Antibody design against a DUF2007 domain-containing protein from Bacteroidota

Target sequence: MNNNEDIVVAKVYDDIGAATSAKEKLEEAGIKAIVDDMNVAGMTPLAGIEIRVFAHDLDATTRILEEI

Starting antibody variable domains, each chain numbered sequentially: VH: EVQLVESGGGLVQPGGSLRLSCAASGYTFSSYSIHWVRQAPGKGLEWIGGINPYSGRTIFSPKFKGRFTISADTSKNTAYLQMNSLRAEDTAVYYCAREKGVYSFDYWGQGTLVTVSS VL: DIQMTQSPSSLSASVGDRVTITCRASSSSDFSYFHWYQQKPGKAPKLLIYSNRRLQSGVPSRFSGSRSGTDFTLTISSLQPEDFATYYCQQFDYELLVSTFGQGTKVEIK

The predicted pose of the binder on its target:
Amino acid sequence: MNNNEDIVVAKVYDDIGAATSAKEKLEEAGIKAIVDDMNVAGMTPLAGIEIRVFAHDLDATTRILEEI
Amino acid sequence: EVQLVESGGGLVQPGGSLRLSCAASGYTFSSYSIHWVRQAPGKGLEWIGGINPYSGRTIFSPKFKGRFTISADTSKNTAYLQMNSLRAEDTAVYYCAREKGVYSFDYWGQGTLVTVSS
Amino acid sequence: DIQMTQSPSSLSASVGDRVTITCRASSSSDFSYFHWYQQKPGKAPKLLIYSNRRLQSGVPSRFSGSRSGTDFTLTISSLQPEDFATYYCQQFDYELLVSTFGQGTKVEIK
């Protein structure tokens, strides 16, 4: 169960450049975001670059990332 | 069963170097990051750094960056901590630990003692 | 540089007591998680609580964790003989990419 202050995975990328661009776009929109490339257990070798946001920002994050 | 076994500890003089090994078994080595944590005698735990053994990417506490390096050999299921320019305050039991995620450590070795003394 | 301060440094308690240990980070980060470990003499630490409040597999439900800002609390609802140990909190901060342990809290038999 997530509460609004949980830090959740919004999207997973296979390229650090794409993840960094996504982070910048989110920050331009006022959404705080972190790129996480040290991954949780069971991460895939090439597709484990995660964008994480607060749970309360997830819906807005999803909409923004679908535009790019 | 998951096991981590540290080795390579011992007595070393100040300014010296030492390489510790962390041999892992009982799980898919490349699927979990390995971290090094130390504990000076009578003191608490101190995080050193870690490695993603698949990608080779490392991360370090700023305190140790430059003096210590971390590597892994997936063919041997082993992670390494290379310690250089050792000082007396580096005397500690050194643990390796498997990361469950978000830097939580679910399995630990029993530690290896490093003593830095002249 | 993040300092983690546990309170108390030590405590004496009896079997059946409710025990509360608090950990406070010296600086506030929005993107961080806390974990709790138990360590007995001569042994490696054992994970109890991860990601602020999640109970590690095989850990009794008398252990619980909670977070309020930079304050993190471990609670043992009814202390058992096997719970006499030293407890450590750990923070990981996504913004600083650093993990820091508290100094430990020793729980002793009263």

All structures and effects on binding described here are computed predictions, not measurements.

Is the light-chain S32→D/Y33→H mutant a stronger binder than the parent sequence, meaning the best design so far? Prediction: No, weaker. In CDR-L1, S32 grazes target I7, while Y33 rests against I7 and hydrogen bonds to its backbone. The mutant cannot be placed reliably on the target. A negative charge beside the nonpolar I7 may be unwelcome, but either change could be responsible. The starting design remains the parent.

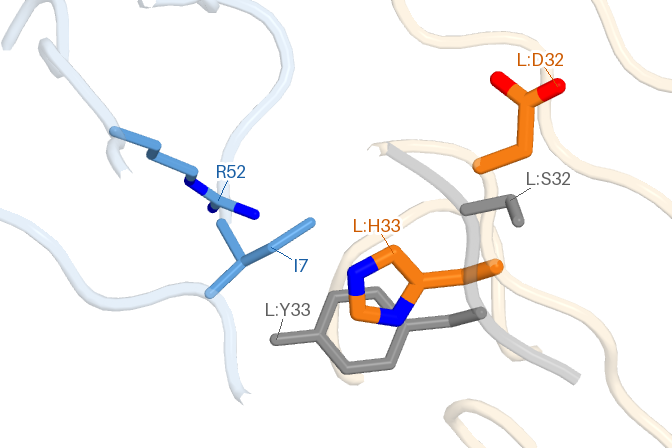
Light-chain S32→D/Y33→H near target I7 and R52, with old side chains in gray, new ones in orange and target residues in blue. Throughout, dashed lines are the polar contacts of just the one model drawn; the text follows the consensus of the predictions, so the two can differ.

Does heavy-chain S33→E weaken binding? Prediction: Yes, it does. This CDR-H1 serine lies just within reach of target M38, and with glutamate the model finds no dependable binding position. A longer, charged side chain probably fits poorly beside the methionine. The serine stays.

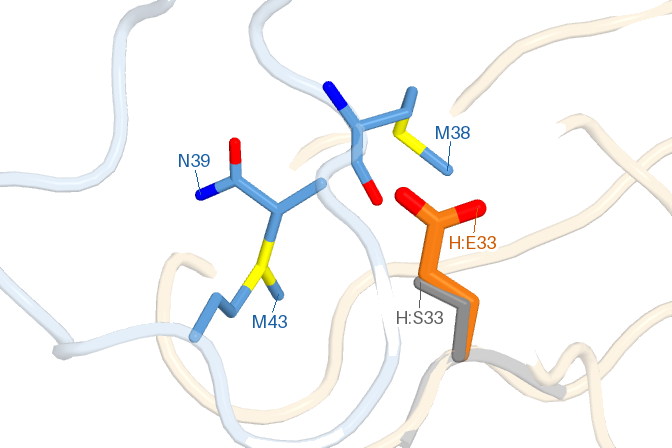
Heavy-chain S33→E, laid onto the earlier design's pose, near target M38, N39 and M43.

Would the light-chain Y33→V mutant outcompete the parent sequence for the target? Prediction: Yes, plausibly it would. Valine gives up the tyrosine's contact and hydrogen bond with target I7 and makes no lasting contact of its own. Elsewhere, heavy-chain S31 gains a hydrogen bond to the backbone of target M43, and heavy-chain Y103 now leans on and hydrogen bonds to target D36. Light-chain Y94 loses its packing against D36 and its hydrogen bond to target R52.

The benefit seems indirect, perhaps because removing the ring lets the loops settle differently. Size alone is an uncertain guide, since histidine is also smaller and fared worse when paired with S32→D. Y33→V joins the parent sequence.

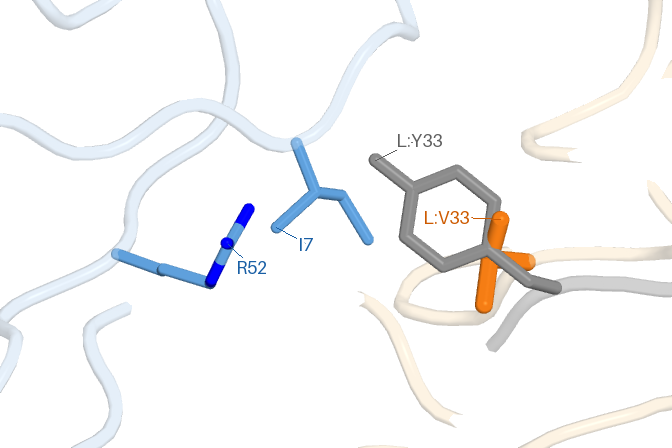
Light-chain Y33→V near target I7 and R52.

Where does the heavy-chain Y54→M/light-chain Y94→N mutant land relative to the parent sequence? Prediction: Far below it. Heavy-chain Y54, in CDR-H2, lies against target loop residues P45 and L46. Light-chain Y94, in CDR-L3, covers target I7, I34 and R52 on the strands. With both rings gone, no convincing complex forms in the model. Flexible methionine and small, polar asparagine probably cannot replace those broad surfaces, though the loss cannot be divided between them. Both tyrosines stay.

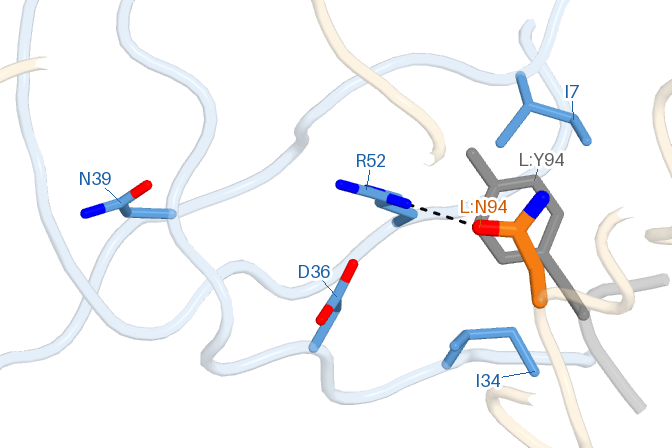
Light-chain Y94→N near target I7, I34, D36, N39 and R52.

In short, what is the expected effect of light-chain D30→F/Y94→R on binding? Prediction: It is expected to diminish binding greatly. In the parent, D30 of CDR-L1 touches target F54, and Y94 sits on target I7, I34 and R52. The mutant has no trustworthy placement. Phenylalanine might seem a natural partner for F54, but any benefit is hidden in this pairing. Arginine at 94 would bring a positive charge beside R52 and two nonpolar isoleucines, a plausible mismatch. Neither change is kept.

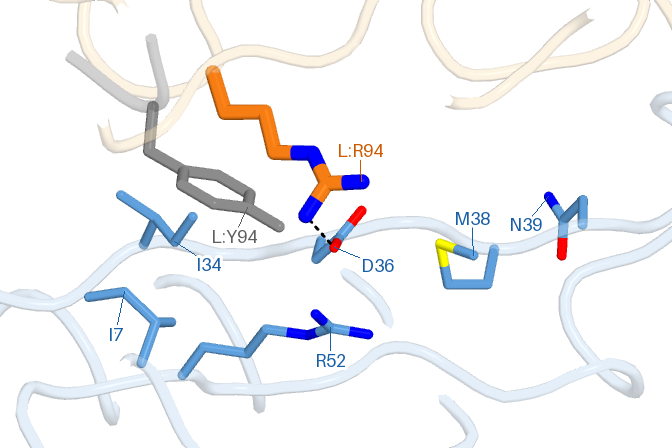
Light-chain Y94→R near target I7, I34, D36, M38, N39 and R52.

In the computational model, does heavy-chain Y54→I/light-chain S32→G/light-chain R53→K tighten or loosen the complex? Prediction: It loosens the complex. Isoleucine does not maintain the tyrosine's contact with target P45 and L46. Lysine, in CDR-L2, keeps arginine's charge but not its salt bridge to target D6. Glycine only brushes target I7, as serine did.

Heavy-chain S31 also trades its packing on target G42 and its hydrogen bond to M43 for a backbone hydrogen bond with A41, and light-chain D30 leaves target F54. The lost ring and salt bridge are likely causes, although neither is tested alone. The parent is unchanged.

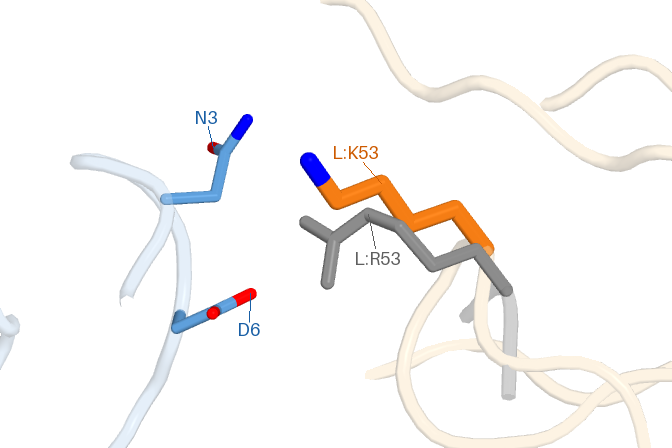
Light-chain R53→K near target N3 and D6.

Is the heavy-chain I59→F/heavy-chain V102→Y/light-chain Y94→M mutant a stronger binder than the parent sequence? Prediction: No, much weaker. In the parent, I59 of CDR-H2 rests on target M38, the backbone of V102 in CDR-H3 hydrogen bonds to target N39, and Y94 covers target I7, I34 and R52. The model cannot settle on a position for the mutant. The new rings may crowd the M38 and N39 region, and methionine, though nonpolar, lacks tyrosine's flat face. All three changes are dropped.

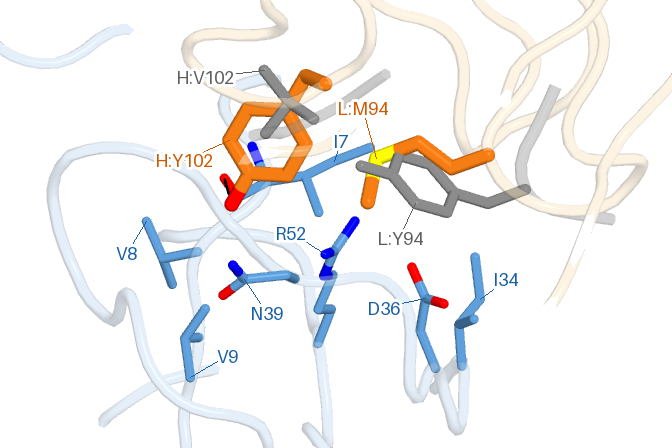
Light-chain Y94→M and heavy-chain V102→Y near target I7, I34, D36, N39 and R52.

Does heavy-chain S31→I/light-chain Y94→P weaken binding? Prediction: Yes, severely. S31, in CDR-H1, nestles against target G42 and hydrogen bonds to the backbones of G42 and M43. Isoleucine adds bulk there and has no hydroxyl. Proline removes the ring that meets target I7, I34 and R52 and may reshape CDR-L3. No reliable complex emerges, and neither change is kept. Every mutant so far that replaces Y94 has fared far worse, which points to that tyrosine, although each carries other changes too.

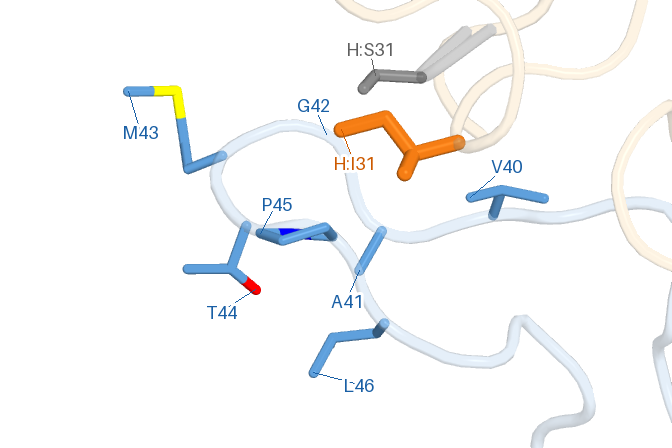
Heavy-chain S31→I beside the target loop from V40 to L46.

Would the heavy-chain S33→N/I51→V/R57→Y mutant outcompete the parent sequence for the target? Prediction: No, plausibly it would lose by a wide margin. In the parent, S33 fits against target M38 and hydrogen bonds to its backbone. In CDR-H2, I51 only skims M38, while R57 lies against target D37 and forms a salt bridge with it. The mutant's position on the target is unresolved. Tyrosine cannot supply that charge pairing, and asparagine may be too large at 33, but their separate effects are unknown. The parent stands.

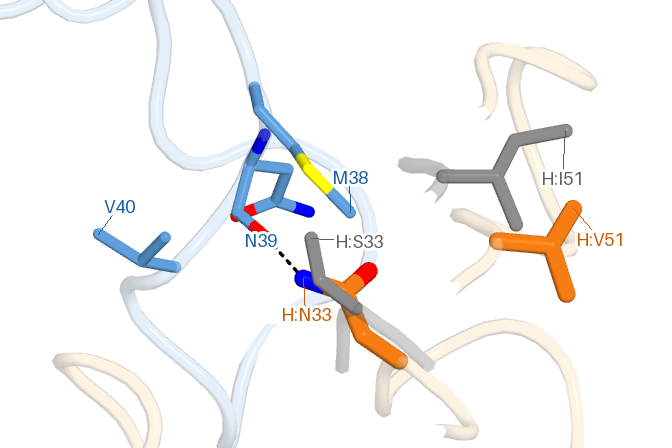
Heavy-chain S33→N/I51→V near target M38, N39 and V40.

Where does the heavy-chain Y103→H mutant land relative to the parent sequence? Prediction: Below it. This CDR-H3 tyrosine lies across target D36 and M38 and hydrogen bonds to D36. With histidine, the model loses a clear binding arrangement. The shorter, more polar ring probably cannot both cover the methionine and reach the aspartate. Y103 is retained.

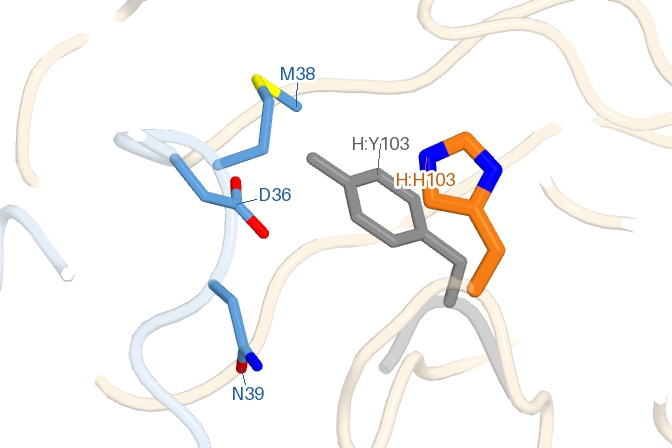
Heavy-chain Y103→H near target D36, M38 and N39.

What effect is heavy-chain S33→T expected to have on binding? Prediction: It is expected to diminish binding. Threonine keeps a hydroxyl that could in principle repeat serine's hydrogen bond to the backbone of target M38, yet the mutant finds no secure placement. Even an added methyl group seems too much. Tight space would also fit the results with glutamate and asparagine, so the small serine looks well matched here, and it stays.

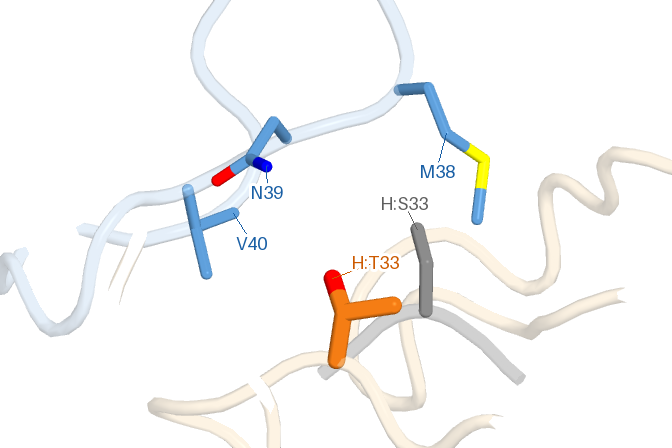
Heavy-chain S33→T near target M38, N39 and V40.

In the model, does heavy-chain Y103→D tighten or loosen the complex? Prediction: It loosens the complex greatly. Aspartate removes the ring that spans target D36 and M38, and no credible pose remains. It would also put a negative charge near D36, where tyrosine offers a hydrogen bond. That may explain why it fares worse than histidine, which at least keeps a ring. The change is discarded.

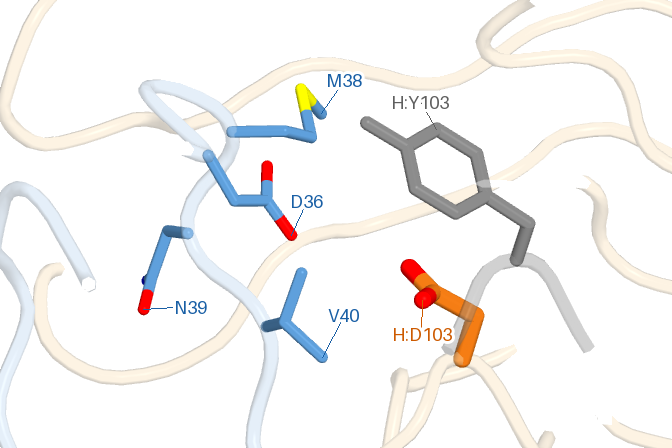
Heavy-chain Y103→D near target D36, M38, N39 and V40.

Is the light-chain R53→Y/L97→R mutant a stronger binder than the parent sequence? Prediction: Yes, stronger. At 53, the salt bridge to target D6 gives way to a tyrosine that lies against N3 and D6 and hydrogen bonds to D6. At 97, in CDR-L3, leucine's contact with target I34 is exchanged for a salt bridge from arginine to target D37. Light-chain Y94 regains contact with D36, while heavy-chain S31 loses its hold on G42 and M43.

Position 53 therefore need not be positive. Engaging D6 may matter more, as arginine and tyrosine do and lysine did not. The gain could come from either change, and both enter the parent sequence.

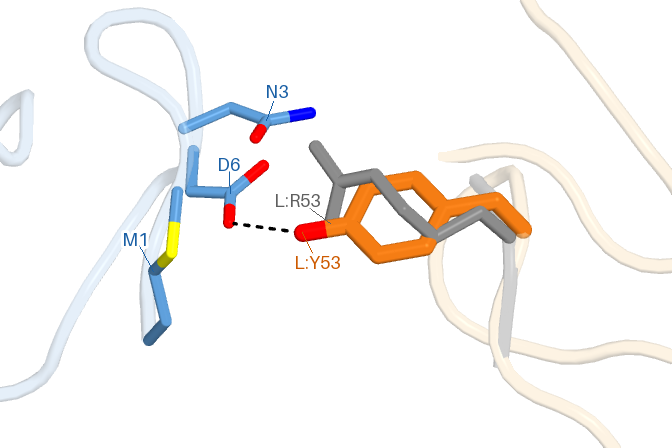
Light-chain R53→Y near target M1, N3 and D6.

Does heavy-chain N52→I/E99→Q weaken binding? Prediction: Yes, it does. N52, in CDR-H2, touches target M38 and hydrogen bonds to the backbone of D37. Isoleucine still meets M38 and adds V40, but its side chain cannot hydrogen bond. At 99, in CDR-H3, glutamine keeps glutamate's hydrogen bond to target N39 but loses the close packing. The extra nonpolar contact apparently does not make up for these losses. This pair is not carried forward.

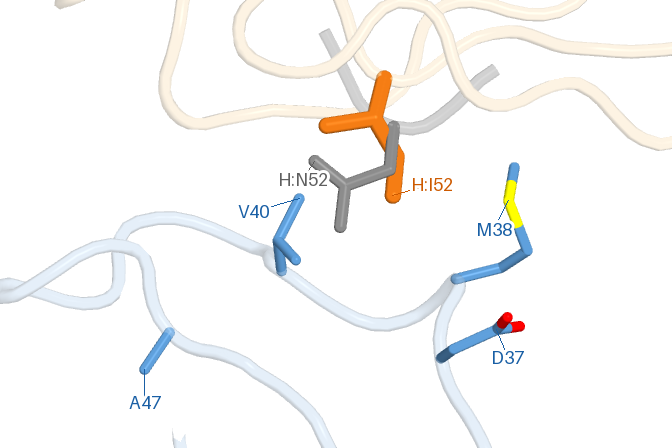
Heavy-chain N52→I near target D37, M38, V40 and A47.

Would the heavy-chain T58→L/E99→Q/G101→D mutant outcompete the parent sequence for the target? Prediction: Yes, plausibly it would. G101, in CDR-H3, only grazes target N39 and A41, whereas aspartate forms a salt bridge with target R52. Q99 gives up the hydrogen bond to N39 and just brushes M38 and N39. Leucine at 58, in CDR-H2, stays as marginal to M38 as threonine was. Light-chain D30 also gains a salt bridge with target K32, and light-chain F31 gains contact with A33.

The bridge to R52 is the most evident explanation, though it is not isolated. E99→Q appears in both a losing and a winning mutant, so its own effect is unsettled. All three changes are kept.

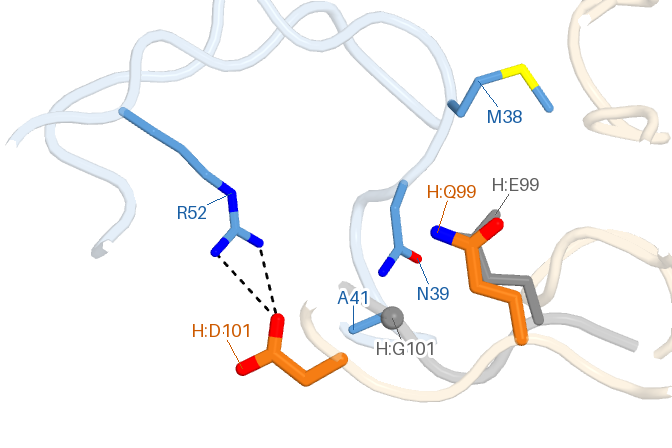
Heavy-chain E99→Q/G101→D near target M38, N39, A41 and R52.

This mutant is the best design overall, combining heavy-chain T58→L/E99→Q/G101→D with light-chain Y33→V/R53→Y/L97→R. It is predicted to bind far better than the starting design, with moderate confidence in the modelled interface.

Final sequence: VH: EVQLVESGGGLVQPGGSLRLSCAASGYTFSSYSIHWVRQAPGKGLEWIGGINPYSGRLIFSPKFKGRFTISADTSKNTAYLQMNSLRAEDTAVYYCARQKDVYSFDYWGQGTLVTVSS VL: DIQMTQSPSSLSASVGDRVTITCRASSSSDFSVFHWYQQKPGKAPKLLIYSNYRLQSGVPSRFSGSRSGTDFTLTISSLQPEDFATYYCQQFDYELRVSTFGQGTKVEIK

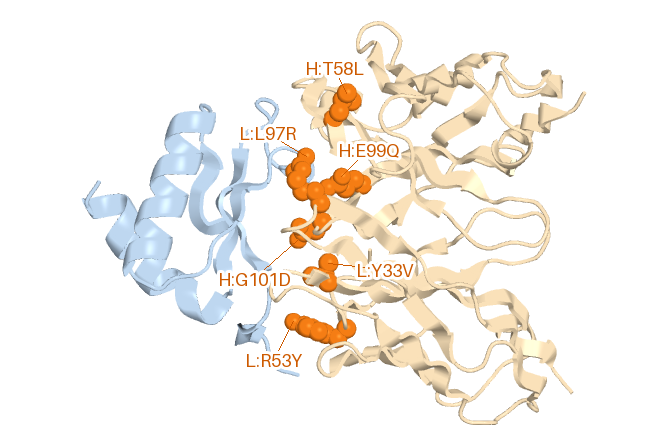
The whole final complex, with the target in pale blue, the antibody in pale orange and side chains that differ from the start as orange spheres.

For this target, the predictions favor aromatic side chains over the strand residues and adjoining loops. Light-chain F31 covers target I7, K32 to I34, V53 and F54, and light-chain Y94 covers I7, I34, D36 and R52. Heavy-chain Y103 spans target D36 and M38, while heavy-chain Y32 and Y54 meet the loop at A41, L46 and A47. Around target M38, the favored arrangement is a small serine at heavy-chain 33, with N52 and I59 alongside.

The predictions also favor complementary charges: heavy-chain D101 for target R52, light-chain D30 and E95 for K32, light-chain R97 for D37, and light-chain R54 for D6, joined by a hydrogen-bonding tyrosine at light-chain 53. Light-chain 33 does better with valine than tyrosine, despite losing direct contact.

The clearest things to avoid, going by the predictions, are enlarging heavy-chain S33 and shortening heavy-chain Y103, especially to an acid. Replacing light-chain Y94 or heavy-chain Y54 also looks unfavorable, though that evidence comes only from combined changes.